Scientist: The target is the bacterial large ribosomal subunit protein uL6.

Target sequence: MSRIGKHPVAIPQGVEVQLSGQTLTVKGRLGALTTTVSGEVAATVENGAVTITPGSETKRARALWGTTRALVNNMVTGVANGFTRNLEINGVGYRAAVQGKNLTLQLGYSHDINYPIPPDVRIACERPTVIAVTGADKQRVGQVAAEIRGFRPPEPYKGKGIKYADETVRRKEGKKK

Starting binder: SGRMKFDLEYDPEERSTRLTVTLNGKDFTLDLKGGRLTMDEAGRRALPELLEAFREDPDAARIFIHMFRMMLRRNQ

Folding the sequences together gives this model.
């Protein structure tokens, strides 16, 4: 057995974990998340932790074991503290604002863009050039951030557009080499 | 005026998504519910005008496609 899957996922204070059959539910300050655990892994909740073990020695069961532990860890972290993805807007006159339940984007197009904020995330603009996406579900936060970036991804010459804060934008300086 | 507007609306209770493009005061609306994509008759009549606007503004066409892809994902 690999030792990685044996490391329990600690349950912090304020987080409640419930396993009913194959359905794992994690509740915390930022909401509740639910997943179905594969029958090829075993999950137990005891001593303030969630332990995932492979149901067999197969290659598939070991892969699912690692994936399931990572998912449970993200669920626990997400409902306790949340996940944040930060976006930066480059370009003169480009701006974002939260107006009610919508994110409004001015990105140098001839048209305005109105993005409805999904109820399972929060979007904040500390400045008109910064967008923070926060939520309990890591996959959902990533998906929403990617959708916003997709309205104007960074272009390769001046880097104008919306980028992830930690993204390196490869620039083109001119014609071919 | 002549500006285009793009609005995406999601109704979680009905599990439906609506993409509205407004051009010259006319709405072109796509609805997706239960895997079924529909467009009303007024939208069908406005489609040639909308397609010509997309030919003249490729950025608007790209944004429409981007929002349409979001619409498909949210009805998964």
């Amino acid at each position: 057995m690999s030792r990685i899957g044996k490391h329990p996922v600690a349950i912090p204070q304020g987080v409640e974990v419930q396993l009913s059959g194959q359905t794992l539910t994690v509740k915390g300050r930022l909401g509740a998340l639910t997943t179905t655990v594969s029958g090829e892994v075993a999950a137990t909740v005891e001593n303030g932790a969630v332990t995932i073990t492979p149901g067999s020695e197969t290659k598939r069961a070991r892969a699912l074991w690692g994936t399931t532990r990572a998912l449970v860890n993200n669920m626990v972290t997400g409902v306790a503290n949340g996940f944040t993805r930060n976006l930066e807007i480059n370009g003169v006159g480009y701006r974002a604002a939260v107006q009610g339940k919508n994110l409004t984007l001015q990105l140098g197009y001839s048209h305005d863009i109105n993005y409805p904020i999904p109820p399972d995330v929060r979007i904040a603009c500390e400045r008109p050039t910064v967008i923070a996406v926060t939520g309990a579900d890591k996959q959902r936060v990533g998906q929403v951030a990617a959708e916003i970036r997709g309205f104007r991804p960074p272009e390769p010459y001046k880097g104008k557009g919306i980028k992830y804060a930690d993204e390196t934008v490869r620039r083109k300086e001119g014609k071919k080499k | 005026s002549g500006r285009m507007k793009f609005d995406l609306e999601y109704d979680p209770e009905e599990r439906s998504t609506r993409l509205t493009v407004t051009l010259n005061g006319k709405d072109f609306t796509l609805d997706l519910k239960g895997g079924r994509l529909t467009m009303d008759e007024a939208g069908r009549r406005a489609l040639p005008e909308l397609l010509e606007a997309f030919r003249e503004d490729p950025d608007a066409a790209r944004i429409f496609i981007h929002m349409f892809r979001m619409m498909l994902r949210r009805n998964q």

All structures and binding effects here are computed, not measured.

How does the binder with Asp59Tyr and Ile63Glu compare with our reference, the starting design?

Colleague: Its predicted binding falls far short. In the binder's second helix, Asp59 rests against target Tyr109, and Ile63 against target Tyr109, His111, Ile113 and Phe151. The variant has no reliable modelled placement. Burying a charge in that largely hydrophobic patch could be costly, though Tyr59 may also contribute.

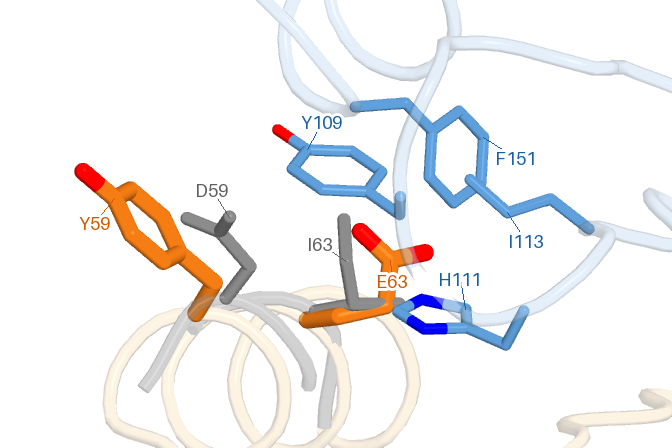
Ile63Glu and Asp59Tyr near target Tyr109, His111, Ile113 and Phe151, with old side chains gray, new ones orange and target residues blue. These views use one predicted model apiece and draw its polar contacts as dashes; some don't hold up in repeat predictions, and the text doesn't count them.

Scientist: Should I expect His66Asn with Met67Trp to leave binding intact, or change it?

Colleague: Change it, much for the worse, by prediction. On that same helix, His66 hydrogen-bonds to the target's Glu147 backbone and lies against Gly150 and Phe151; the smaller asparagine holds no lasting contact. Trp67 keeps methionine's contact with Phe151 and bonds to the target's Asn114 backbone, but binder Arg62 loses its hydrogen bonds.

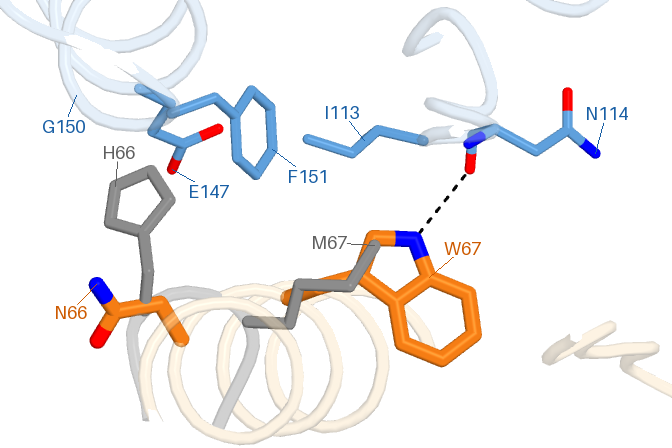
Met67Trp and His66Asn near target Asn114, Glu147 and Phe151.

Scientist: Is binding impaired by Arg3His and Arg74Trp?

Colleague: No, predicted binding is roughly preserved. Late in the second helix, Arg74 gives up a hydrogen bond to target Tyr115 and a salt bridge to Glu147. Tryptophan lies against both and Pro116, and hydrogen-bonds to Glu147, perhaps an even trade. In the binder's opening loop, His3 only grazes target Ser110, where arginine had no stable contact. The reference stays.

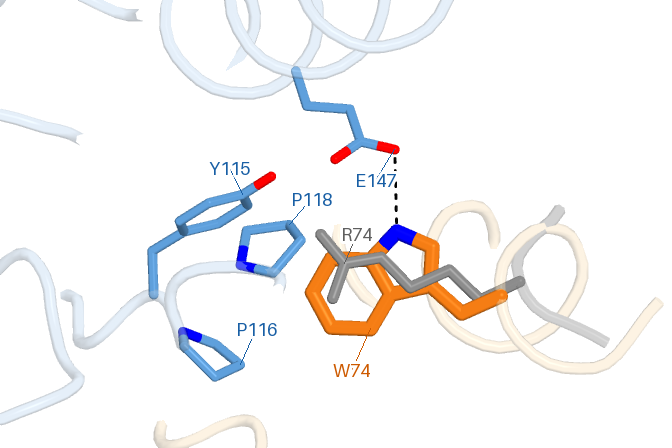
Arg74Trp near target Tyr115, Pro116, Pro118 and Glu147.

Scientist: Do Arg62Glu and Arg74Leu make this a weaker binder?

Colleague: Yes, far weaker in the prediction, with no dependable bound structure. From the second helix, Arg62 hydrogen-bonds to target Tyr109 and the backbone of Gly150 and Phe151. Glutamate cannot donate such bonds, and leucine cannot form Arg74's salt bridge, so either loss may matter.

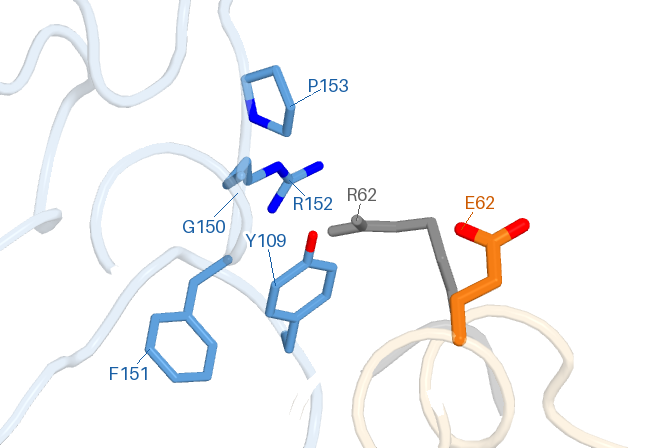
Arg62Glu near target Tyr109, Gly150 and Phe151.

Scientist: Do Phe6Leu, Met70Ile and Arg74Trp undermine what the reference does well?

Colleague: No, they improve predicted binding, and this becomes the reference. Trp74 exchanges arginine's polar bonds for contact with target Tyr115, Pro116 and Pro118, ring surfaces that suit an indole. Ile70, a helical turn earlier, keeps methionine's contacts with target Tyr115, Glu147 and Phe151. On the binder's first strand, Leu6 loses phenylalanine's snug contact with target His111 and its backbone bond to Asn114, while binder Met4 gains a bond to His111 and Tyr10 reaches Pro116. No single replacement can take the credit.

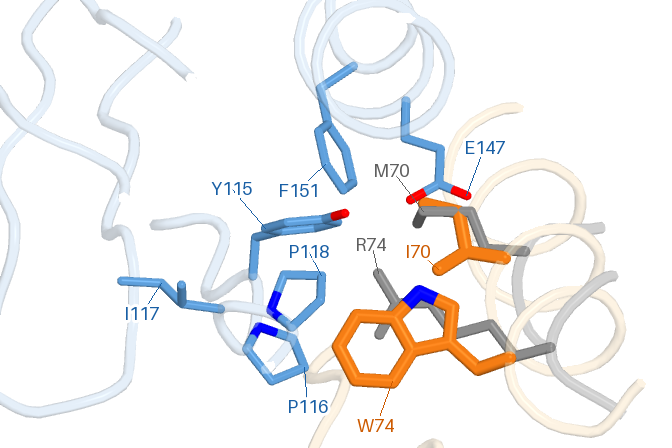
Arg74Trp and Met70Ile near target Tyr115, Pro116, Pro118 and Phe151.

Scientist: How does a variant with Tyr10Phe, Met67Ile and Trp74Tyr compare with the new reference?

Colleague: It falls short in predicted affinity. Tyr74 loses tryptophan's hold on target Tyr115 and the prolines, suggesting that a smaller ring covers them poorly. On the first strand, Phe10 keeps target Pro116 but trades Pro119 for Pro118, while Ile67 still meets Phe151.

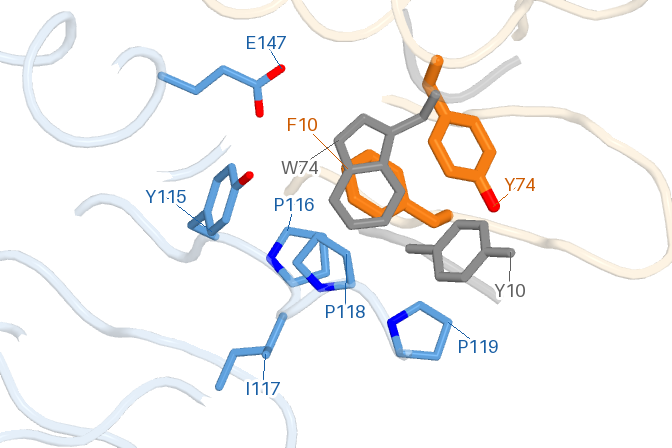
Trp74Tyr and Tyr10Phe near target Tyr115, Pro116, Pro118 and Pro119.

Scientist: Would Arg3Tyr with Lys5Ile leave binding intact?

Colleague: No, it is predicted to worsen. Lys5, on the first strand, lies against target His111, and Arg3 brushes Ser110. Neither replacement keeps a stable contact, and binder Met4 loses its bond to His111. The shorter, branched isoleucine may lack lysine's reach.

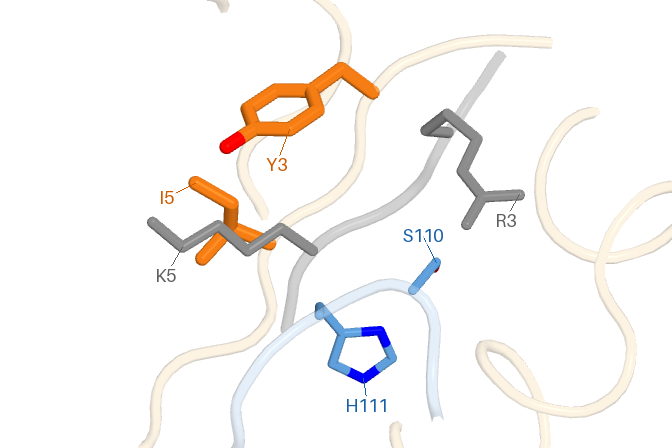
Lys5Ile and Arg3Tyr near target Ser110 and His111.

Scientist: Is binding impaired by Lys5Ile, Asp59Glu and His66Arg?

Colleague: Yes, severely, according to the prediction. Arg66 bonds to the target's Gly150 backbone instead of Glu147's, and binder Arg62 loses its own bond to Gly150, so the arginines may compete. Ile5 only skims target His111 and Asp112, and Glu59 stays against Tyr109. New contacts from binder Arg3 and Met4 to Asp112 evidently do not compensate.

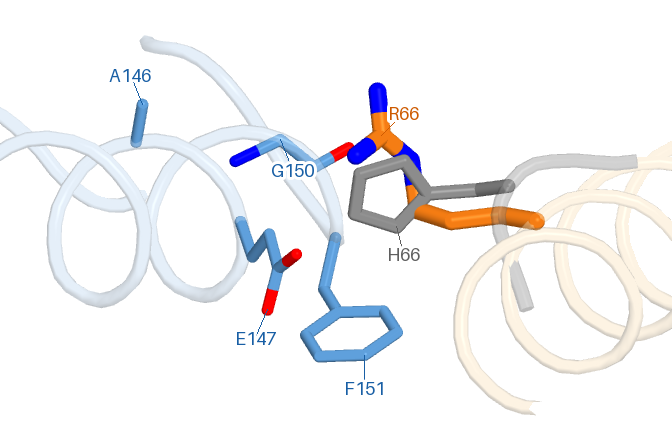
His66Arg near target Glu147, Gly150 and Phe151.

Scientist: Do Tyr10Phe, Ile63Met and Ile70Leu weaken the binder?

Colleague: Yes, it is predicted to be weaker. Phe10 loses tyrosine's contact with target Pro119, and binder Leu8 leaves Pro116. Yet Met63 adds target Ile113 to Tyr109 and Phe151, and Leu70 keeps isoleucine's partners, so the contacts explain this only partly.

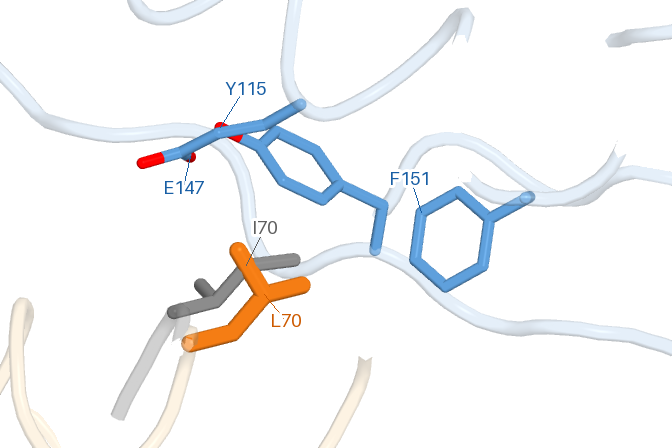
Ile70Leu near target Tyr115, Glu147 and Phe151.

Scientist: Do Glu9Leu, Met67His and Ile70Leu undermine the reference?

Colleague: Yes, computed binding declines. On the first strand, Leu9 loses glutamate's faint contact with target Pro116, and binder Leu8 and Tyr10 leave that proline too. His67 touches target Ile113 as well as Phe151, and Leu70 again keeps its partners. Both Leu70 variants lose the Leu8 contact, hinting that shape matters at 70, though neither isolates it.

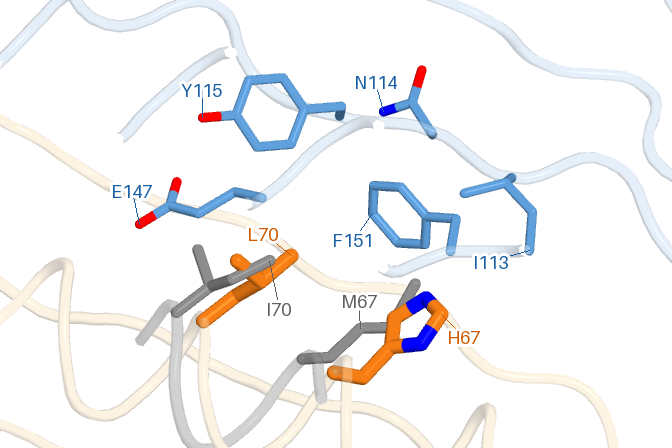
Ile70Leu and Met67His near target Ile113, Tyr115 and Phe151.

Scientist: Where do Leu6Lys, Arg62Gln and Ile63Thr stand against the reference?

Colleague: Far below it in predicted affinity. Lys6 and Thr63 each gain a hydrogen bond to target His111, although Thr63 gives up isoleucine's contact with Phe151. Gln62 loses arginine's hydrogen bonds and merely brushes target Tyr109 and Pro153. Glutamine may be too short to bridge that site.

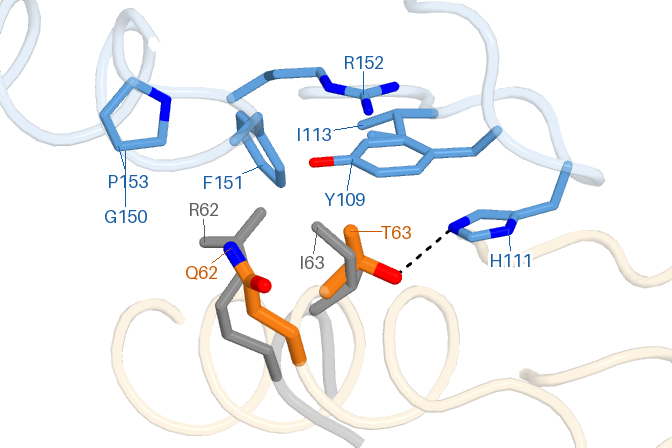
Ile63Thr and Arg62Gln near target Tyr109, His111, Gly150 and Phe151.

Scientist: Should I expect Arg3Glu, His66Met and Arg73Lys to change binding?

Colleague: Yes, expect a large drop. Met66 still covers target Gly150 and Phe151 but cannot supply histidine's hydrogen bond to the Glu147 backbone, a plausible cause. Binder Met67 also leaves Phe151. Further along the helix, Lys73 preserves arginine's salt bridge to Glu147, while Glu3 loses the light touch on target Ser110.

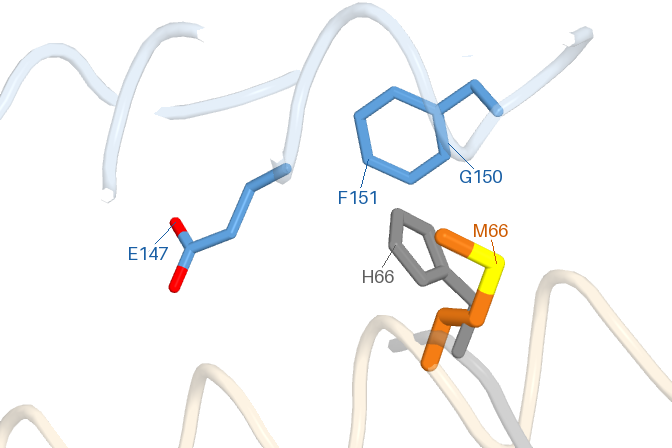
His66Met near target Glu147, Gly150 and Phe151.

Scientist: Is binding impaired by Arg62Trp and His66Arg?

Colleague: Yes, modelled binding is heavily impaired. Trp62 leans on target Phe151 without arginine's hydrogen bonds. Arg66 again bonds to the target's Gly150 backbone, and loses Glu147 and Phe151. Since Arg62 is absent here, competition between arginines cannot be the whole story; losing histidine's fit is the common thread.

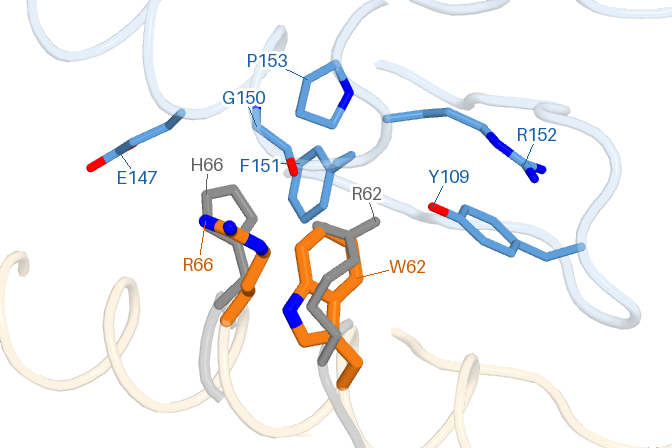
Arg62Trp and His66Arg near target Tyr109, Glu147, Gly150 and Phe151.

Scientist: Do Arg3Tyr and Ile63Thr make this a weaker binder?

Colleague: No, a stronger one by prediction, and it becomes the reference. Tyr3 swaps a glancing contact with target Ser110 for packing and a hydrogen bond at Asp112. Thr63 leaves target Tyr109 but hydrogen-bonds to His111 and nestles against Ile113 and Phe151, fitting for a side chain with both a hydroxyl and a methyl. Binder Leu6 now pairs its backbone with target Asp112 and Asn114. Both replacements appeared earlier in poorer variants, so their companions seem to matter.

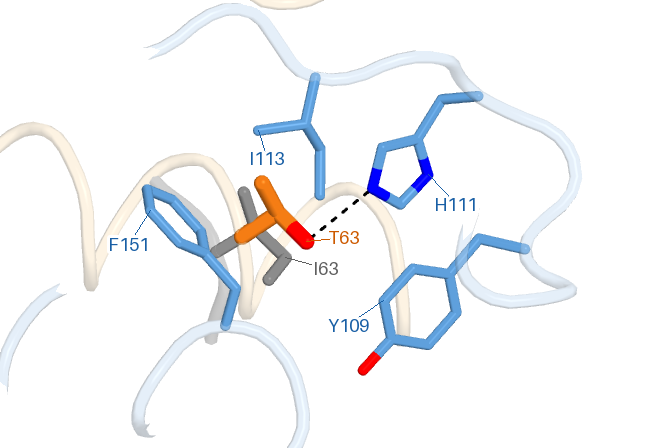
Ile63Thr near target Tyr109, His111, Ile113 and Phe151.

Scientist: Do Lys5Val and Thr63Ile undermine that reference?

Colleague: Yes, predicted binding falls sharply. Ile63 regains target Tyr109 but cannot hydrogen-bond to His111, and binder Ala60 loses contact with that histidine. Val5 only grazes target Asp112, where lysine was well seated. Either replacement could be responsible.

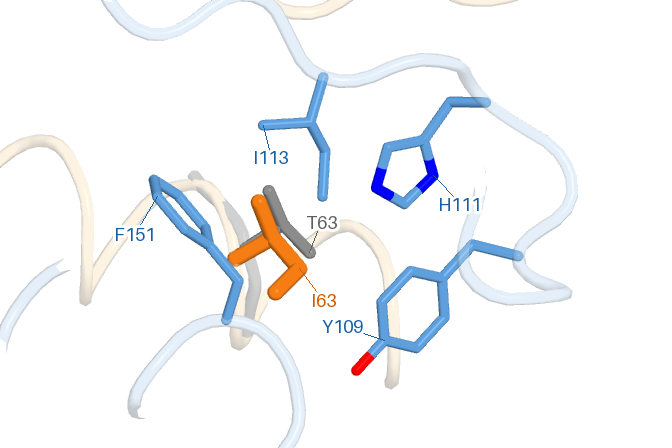
Thr63Ile near target Tyr109, His111, Ile113 and Phe151.

Scientist: Which design is best overall?

Colleague: The one carrying Arg3Tyr, Phe6Leu, Ile63Thr, Met70Ile and Arg74Trp. It is predicted to bind far better than the start, with a confidently modelled interface.

Final binder: SGYMKLDLEYDPEERSTRLTVTLNGKDFTLDLKGGRLTMDEAGRRALPELLEAFREDPDAARTFIHMFRIMLRWNQ

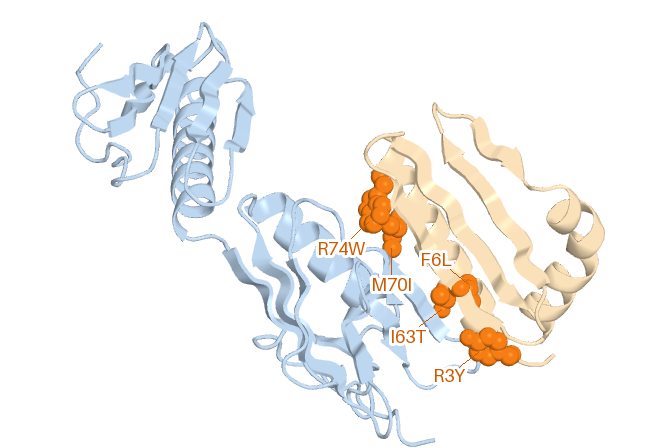
The final complex, with the target pale blue, the binder pale orange and side chains that differ from the start as orange spheres.

Scientist: What does this target want from a binder?

Colleague: The predictions favor a strand and a helix working together. The binder's Met4, Leu6 and Leu8 pair their backbones with target Asp112 and Asn114. Tyr3 and the long Lys5 meet Asp112, and Tyr10 covers target Pro116 and Pro119.

On the binder's helix, they favor a small hydrogen-bonding threonine at 63 for target His111, and histidine at 66 for the Glu147 backbone. Hydrophobic Met67 and Ile70 cover target Phe151, a positive charge at 73 meets Glu147, and a broad tryptophan at 74 spans Tyr115, Pro116 and Pro118. Arg62 seems worth keeping: every variant replacing it fares far worse, although it is not among the final modelled contacts.

The predictions argue against replacing His66, or placing short branched side chains at 5, glutamate at 63, leucine at 70 or a smaller ring at 74. Because replacements always came in groups, each of these preferences remains an inference.